Substitutions in a nanobody against a Bacillus DUF7018 protein

Our starting design is a 115-residue nanobody that lays all three CDR loops against a helical, largely acidic surface of a DUF7018 domain-containing protein from Bacillus. Every complex here is modelled and every binding outcome predicted, with nothing measured.

The target, possibly one domain of the protein: MKRKALTLALPFMLLTGVVGCESNAIDEDHAIVSIEDAKKEDIYAGNLLELKKEFNTVIEDLATVEEKGYTSDSSKEEFEEKFKQAKSVTAQMRRLTPSSKYKDAHKKISKATTALDKSFDKQLDAIKKEDSTKLKEATDGMNEAFDLYLEGVSDVNDIYLKEIEDIAETVGK

The starting design: QLQLVESGGGLVQAGGSMRLSCAASRNVFFMSVGWHRQAPGKQRELVAKIMVDRTDYADSVKGRFTISRDNTKNTVYLQMNSLKVEDTAVYYCAAYNGLLGQTYWGQGTQVTVSS

A model of the two together, with the target as the first chain:
């Protein structure tokens, strides 16, 4: 597949305030994709994908703690710390400001991560009480939340790739 | 309740390639999913596992096998390249939930590498 790296550079290189050294080129209608709109679109998808990487790392670390079990005080403390980290990342995801094209995907991610946080709280409570029935219920209850989360992230990726394709077609004209 | 179904096994010549698939009945994103194999007369051994994006491989398959997944299909793959006769085994997909201490196993798929 031929890489079109130039397609990503055009909106940002042409729309940054550096191009302006406050130049009048910003006044043209066909170049009015505002720096703020381009920044929002790039900032949202990029920031979400970085938070996704952080979230993935915390989930991977949780799997490592899970291998130790949850009946010792030290393992319960490790679970509490990792669930706190997970909720910190999901909260940061919800605080992102999507541009209009990402609003529906962001609603999915916000709803999903809110449900994930509730599941994490229930899991931690079950772990502290060594209540395997509640633990199973909480982990089973995560499935729908993860389905919605994965769908929302996929929507962000699809929108981002479509925008790149559209920019490439415009530039290639 | 989680069900795992392996497919893709069969006969292949040494040096050849094969891809195994493990279809899960629901998403396994938060679980460790792996491939184990059992040759006749041997103990079942871990071949590869994946958790989210973290992967681990047995030394005997590093560089030849690649585990991956497609969350839109709830499927985990094992790409096996440069196959050797000693790779002949029944290959099992397994998903591990460490909090519950539960391992879910598939039925297995036979891989036979002929010289």

Numbering runs sequentially along each chain, without an antibody scheme. CDR1 lies by target N143, F146 and L150, CDR2 follows the target helix from N56 to E67, and CDR3 reaches target F79, I127 and L135. Each step alters the working design, the best one so far.

1. Does binding get better or worse with V52→S and R54→S? Worse, the prediction says. In CDR2, V52 rests against target N56, I59 and E60, while R54 hydrogen-bonds to target E60 and T64 and pairs with D61. Serines would give up both nonpolar bulk and positive charge, though the variant cannot be placed reliably.

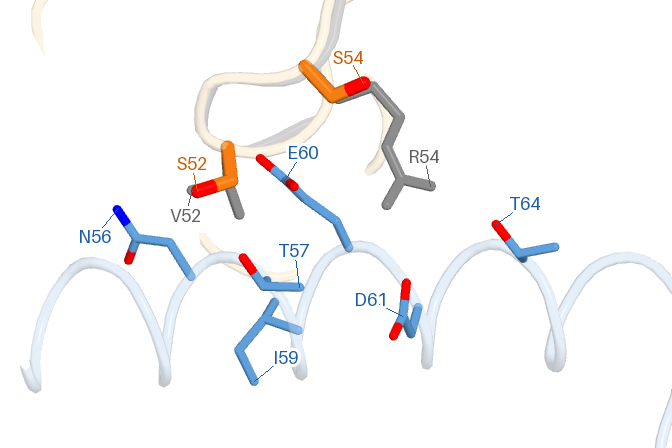
V52→S and R54→S overlaid on the earlier pose, with old side chains gray, new ones orange and target residues, including I59, E60 and D61, blue. Dashes in these pictures mark polar contacts in a single prediction; the text follows the consensus of the predictions, so the two can differ.

2. What do F30→V and R54→S do to binding strength? It is predicted to fall. F30 in CDR1 lies against target M142, N143 and F146, a patch valine would cover less fully. No dependable pose emerges, and losing the arginine could also be responsible.

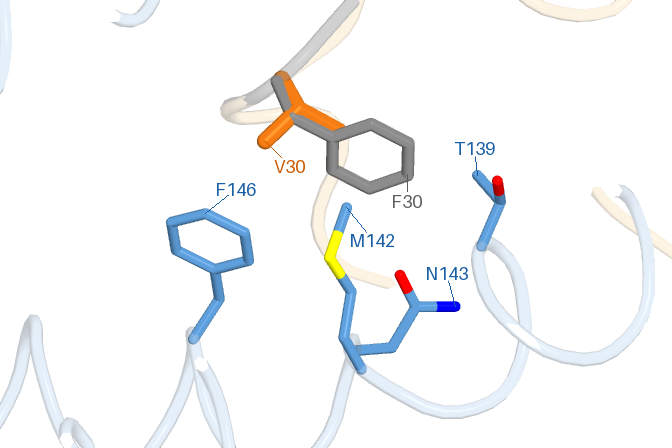
F30→V beside target M142, N143 and F146.

3. How does a variant with D53→N and L100→Y compare with the working design? It probably underperforms. Binder D53 hydrogen-bonds to target N56 but sits near the like charge of E60, and binder L100 meets target L135 and K136. Tyrosine's bulk may outweigh any relief from repulsion, but the new contacts are uncertain.

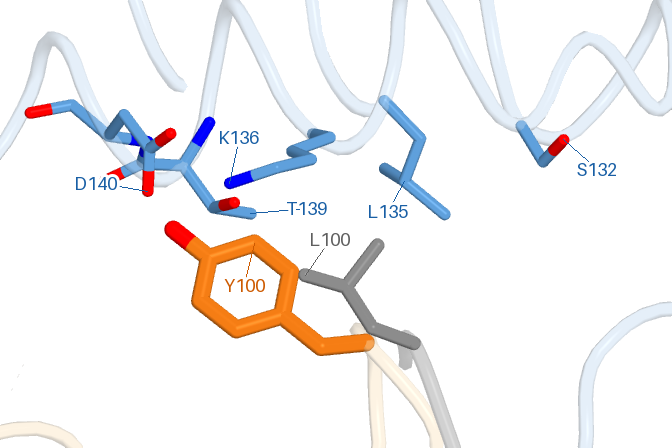
L100→Y overlaid on the earlier pose, near target L135, K136 and T139.

4. Is binding better or worse with N27→G and F29→Q? Far worse, by prediction. In CDR1, N27 hydrogen-bonds to target D147 and the N143 backbone, and F29 covers target F146 and L150. The variant finds no settled position, plausibly because glycine loosens the loop and polar glutamine suits that greasy patch poorly.

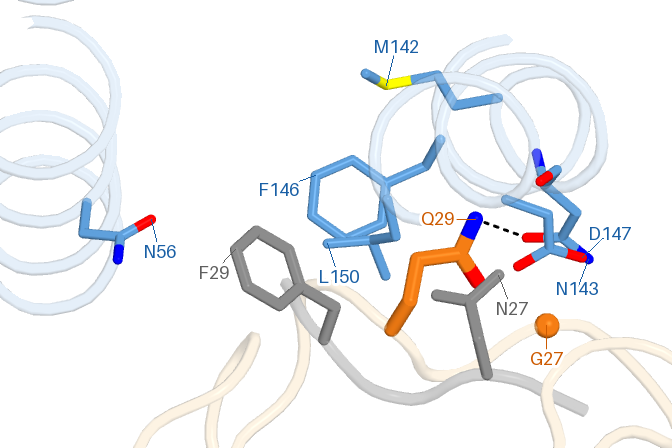
N27→G and F29→Q near target N143, F146, D147 and L150.

5. What impact does N97→Y have? Predicted binding strength is about unchanged. In CDR3, N97 only grazes target T139, whereas tyrosine contacts T139, N143 and F146 and hydrogen-bonds to N143. But the pose shifts: binder F30 gains target F55, I59 and Y149, while binder N27 loses its hydrogen bonds and F29 leaves target F146. Gains and losses seem to cancel, and we keep the starting design.

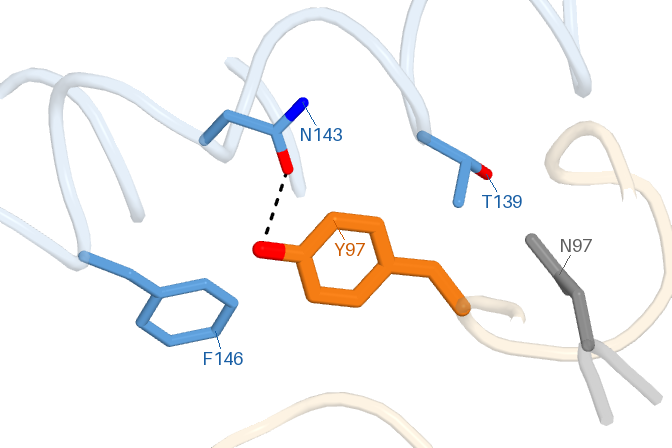
N97→Y with target T139, N143 and F146.

6. How do S32→Y and L100→V fare against the working design? They probably outperform it. S32 in CDR1 has no steady partner, but tyrosine is long enough to reach target A63 and hydrogen-bond to E67. In CDR3, valine keeps target K136 and trades L135 for T139. Binder Q102 gains a hydrogen bond to target K136, and binder N71 leaves target L150. Neither substitution can be credited alone, and both carry forward.

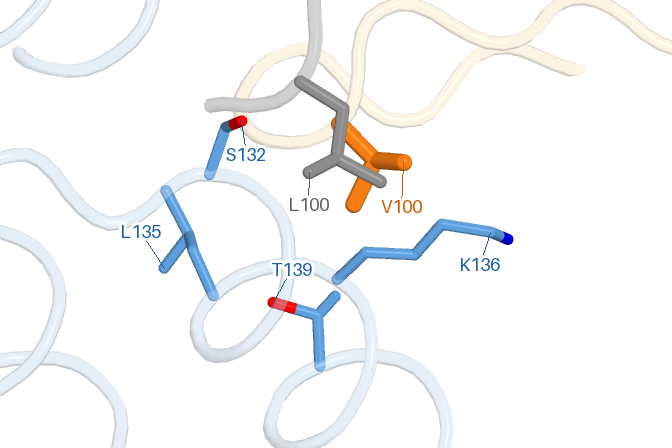
L100→V with target L135, K136 and T139.

7. Does M31→A help or hurt binding? It is predicted to hurt badly. This CDR1 methionine makes no lasting target contact, and the variant has no trustworthy pose, so contacts do not explain the loss.

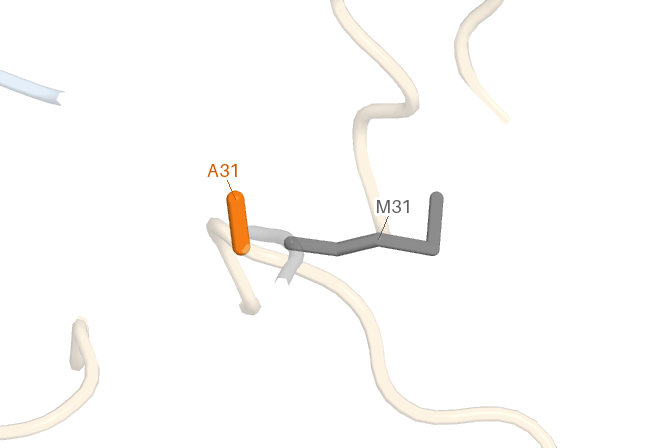
M31→A overlaid on the earlier pose, with no target residue near enough to draw.

8. What happens to binding strength with V52→A? The computed strength drops sharply. Valine's branched side chain sits against target N56, I59 and E60, and with alanine the placement becomes uncertain. Since this substitution comes alone, we can infer that CDR2 depends on that small piece of nonpolar bulk.

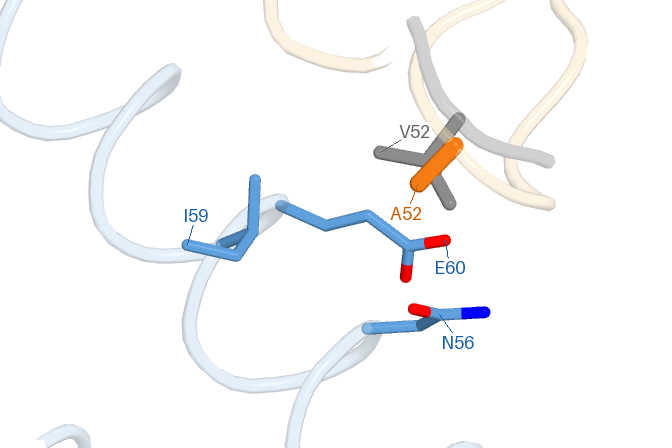
V52→A beside target N56, I59 and E60.

9. Where do F30→P and D53→S stand against the working design? Probably far below it. Binder F30 now touches target I59, M142 and F146, and the backbone of binder D53 bonds to target E60. Proline removes the aromatic ring and constrains CDR1, which may be why no clear pose appears, though serine could contribute.

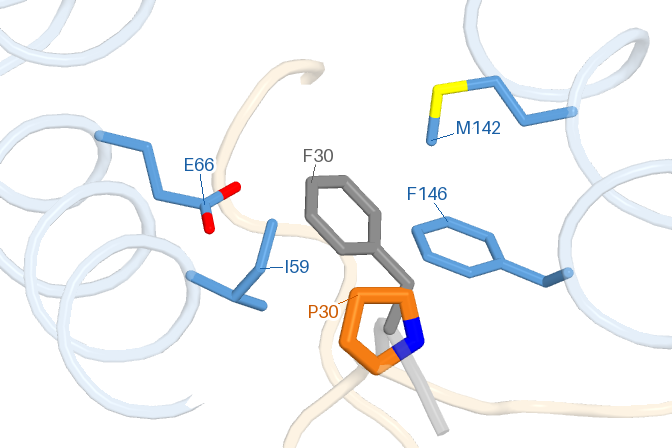
F30→P among target I59, E66, M142 and F146.

10. Would you expect better or worse binding from Y32→M and L99→H? Much worse is the prediction. Binder Y32 hydrogen-bonds to target E67, which methionine's side chain cannot do. L99 in CDR3 nestles against target E66, F79 and L135, a partly hydrophobic site that may suit polar histidine less. The new arrangement is unresolved.

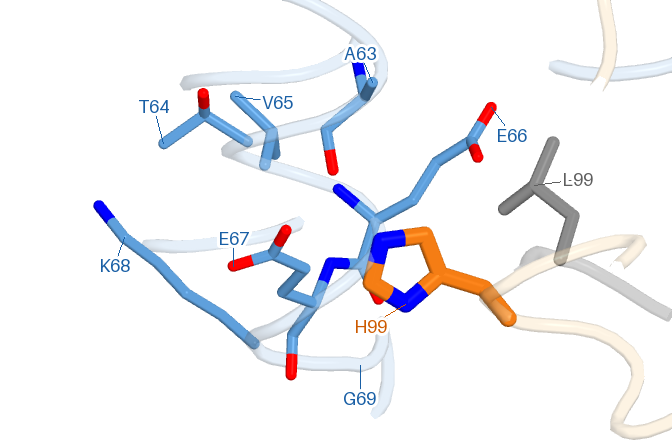
L99→H overlaid on the earlier pose, near target E66 and E67.

11. How does binding strength respond to R54→S and V100→I? It is expected to fall steeply. Binder R54 lies along target E60, and binder V100 against target K136 and T139. Serine removes a positive charge from an acidic surface and isoleucine may crowd CDR3, but without a credible pose both remain guesses.

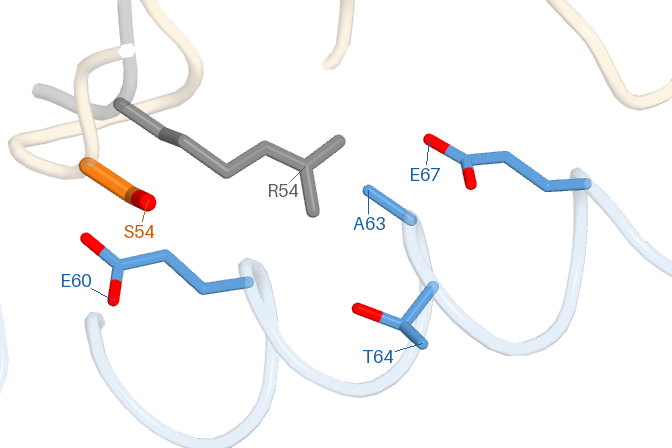
R54→S near target E60, A63, T64 and E67.

12. How does R26→P measure up to the working design? It probably does far worse. R26 in CDR1 leans on target N143, and the proline variant cannot be positioned with confidence. The cause may be the lost contact, the lost charge or a stiffened backbone.

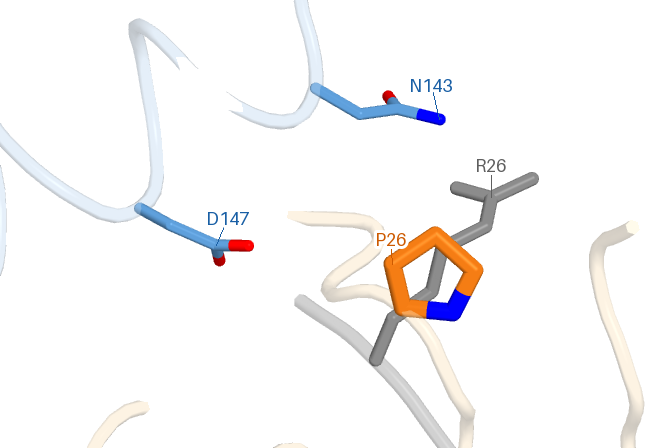
R26→P beside target N143 and D147.

13. Does binding get worse or better with F30→R? Better, the prediction says. The phenylalanine contacts target I59, M142 and F146; arginine keeps F146 and adds a salt bridge to target E66. Its long stem apparently serves the nonpolar patch while its tip reaches the acid. Binder D53 also regains its hydrogen bond to target N56, and binder N71 its contact with target L150. R30 joins the working design.

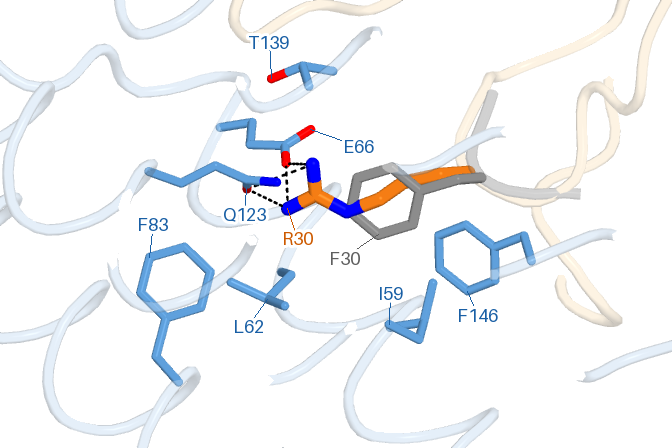
F30→R among target I59, L62, E66 and F146.

14. What do D53→K and N97→E do to binding strength? The modelled strength falls greatly. Lysine would complement target E60, but it replaces the aspartate that bonds to target N56. Binder N97 just brushes target E66 and T139, so glutamate there might repel E66, now the partner of binder R30. There is no reliable pose to check either idea against.

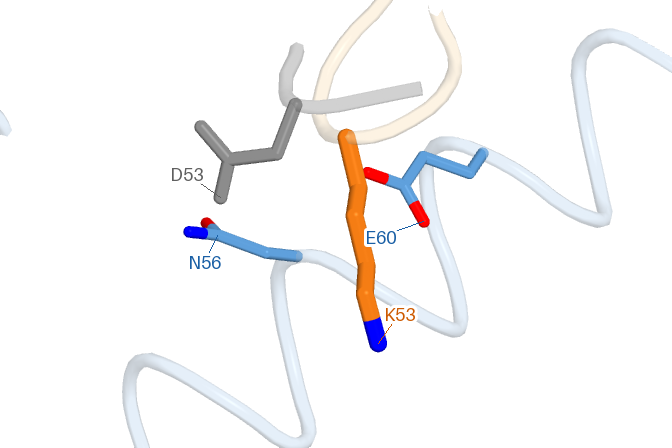
D53→K overlaid on the earlier pose, near target N56 and E60.

15. How do G98→D and L99→H compare with the working design? They probably fall far short. In CDR3, G98 skims target E66, and L99 sits among target E66, Y70, F79 and L135. The new contacts are unknown, but aspartate would put acid beside acid, and histidine again removes a well-seated leucine.

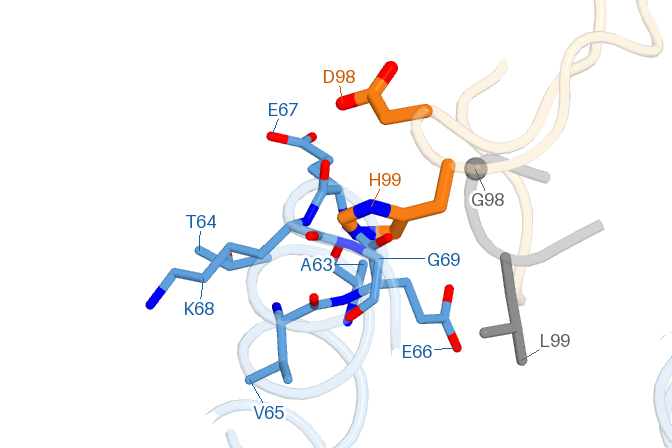
G98→D and L99→H overlaid on the earlier pose, along target A63 to G69.

16. Is binding worse or better with M31→A and N97→Y together? Better, by prediction, and both carry forward. Binder position 31 has no steady target contact before or after, and Y97 has none where asparagine brushed target E66 and T139. The only gain is binder N27 against target L150, so contacts explain little. Separately, in earlier designs, M31→A fares far worse and N97→Y about the same, which suggests that their effects depend on each other or on changes such as F30→R.

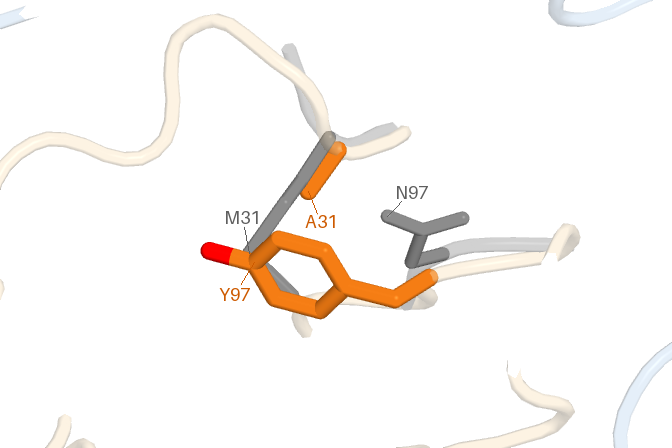
M31→A and N97→Y, with the old binder overlaid on the new pose and no target residue near enough to draw.

17. What is the impact of Y57→M and Y96→V? Predicted binding weakens greatly. Y57 in CDR2 lightly touches target L15, and Y96 in CDR3 rests on target A9 and F12. Neither replacement holds a contact, and the pose shifts. Binder R54 gains a hydrogen bond to target T64, apparently too little to offset the lost aromatic surface.

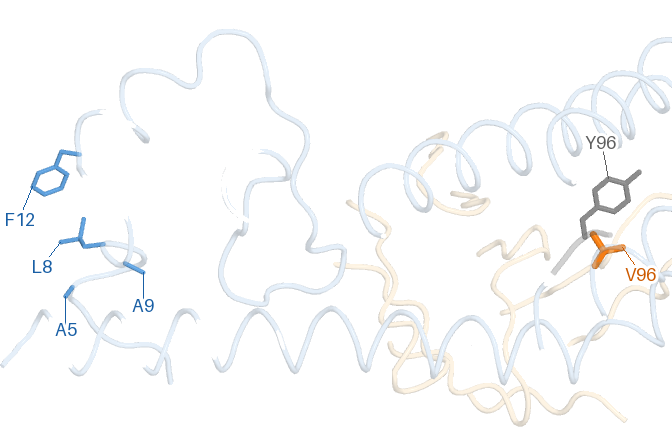
Y96→V near target L8, A9 and F12.

The best design overall comes from step 16 and carries F30→R, M31→A, S32→Y, N97→Y and L100→V. It is predicted to bind far better than the start, with a confidently modelled interface.

Its sequence: QLQLVESGGGLVQAGGSMRLSCAASRNVFRAYVGWHRQAPGKQRELVAKIMVDRTDYADSVKGRFTISRDNTKNTVYLQMNSLKVEDTAVYYCAAYYGLVGQTYWGQGTQVTVSS

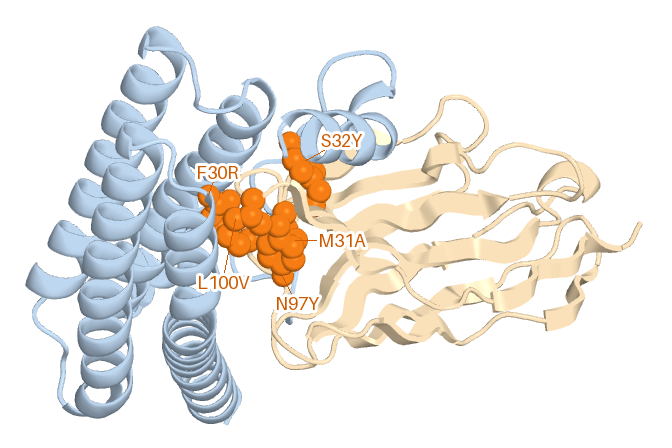
The final complex, with the target pale blue, the binder pale orange and side chains that differ from the start as orange spheres.

So what does this target want? Along its acidic helix, the predictions favor positive charges and hydrogen-bond donors: binder R30 at target E66, binder R54 at target E60 and D61, and binder Y32 at target E67. They also favor nonpolar cover, with binder V52 and M51 on target I59, binder F29 on target F146 and L150, binder L99 and V100 around target L135, and aromatic binder Y96 on target A9 and F12. Binder R26 and N27 add hydrogen bonds around target N143 and D147. Binder A31 and Y97 are favored as a pair in this setting, without steady contacts of their own.

The predictions argue against shrinking binder V52 or putting proline at position 26. With less certainty, because these substitutions come in pairs, they also disfavor proline at 30, serine at 54, histidine at 99, acids at 97 or 98, replacing D53, and removing the rings at 29, 32 or 96.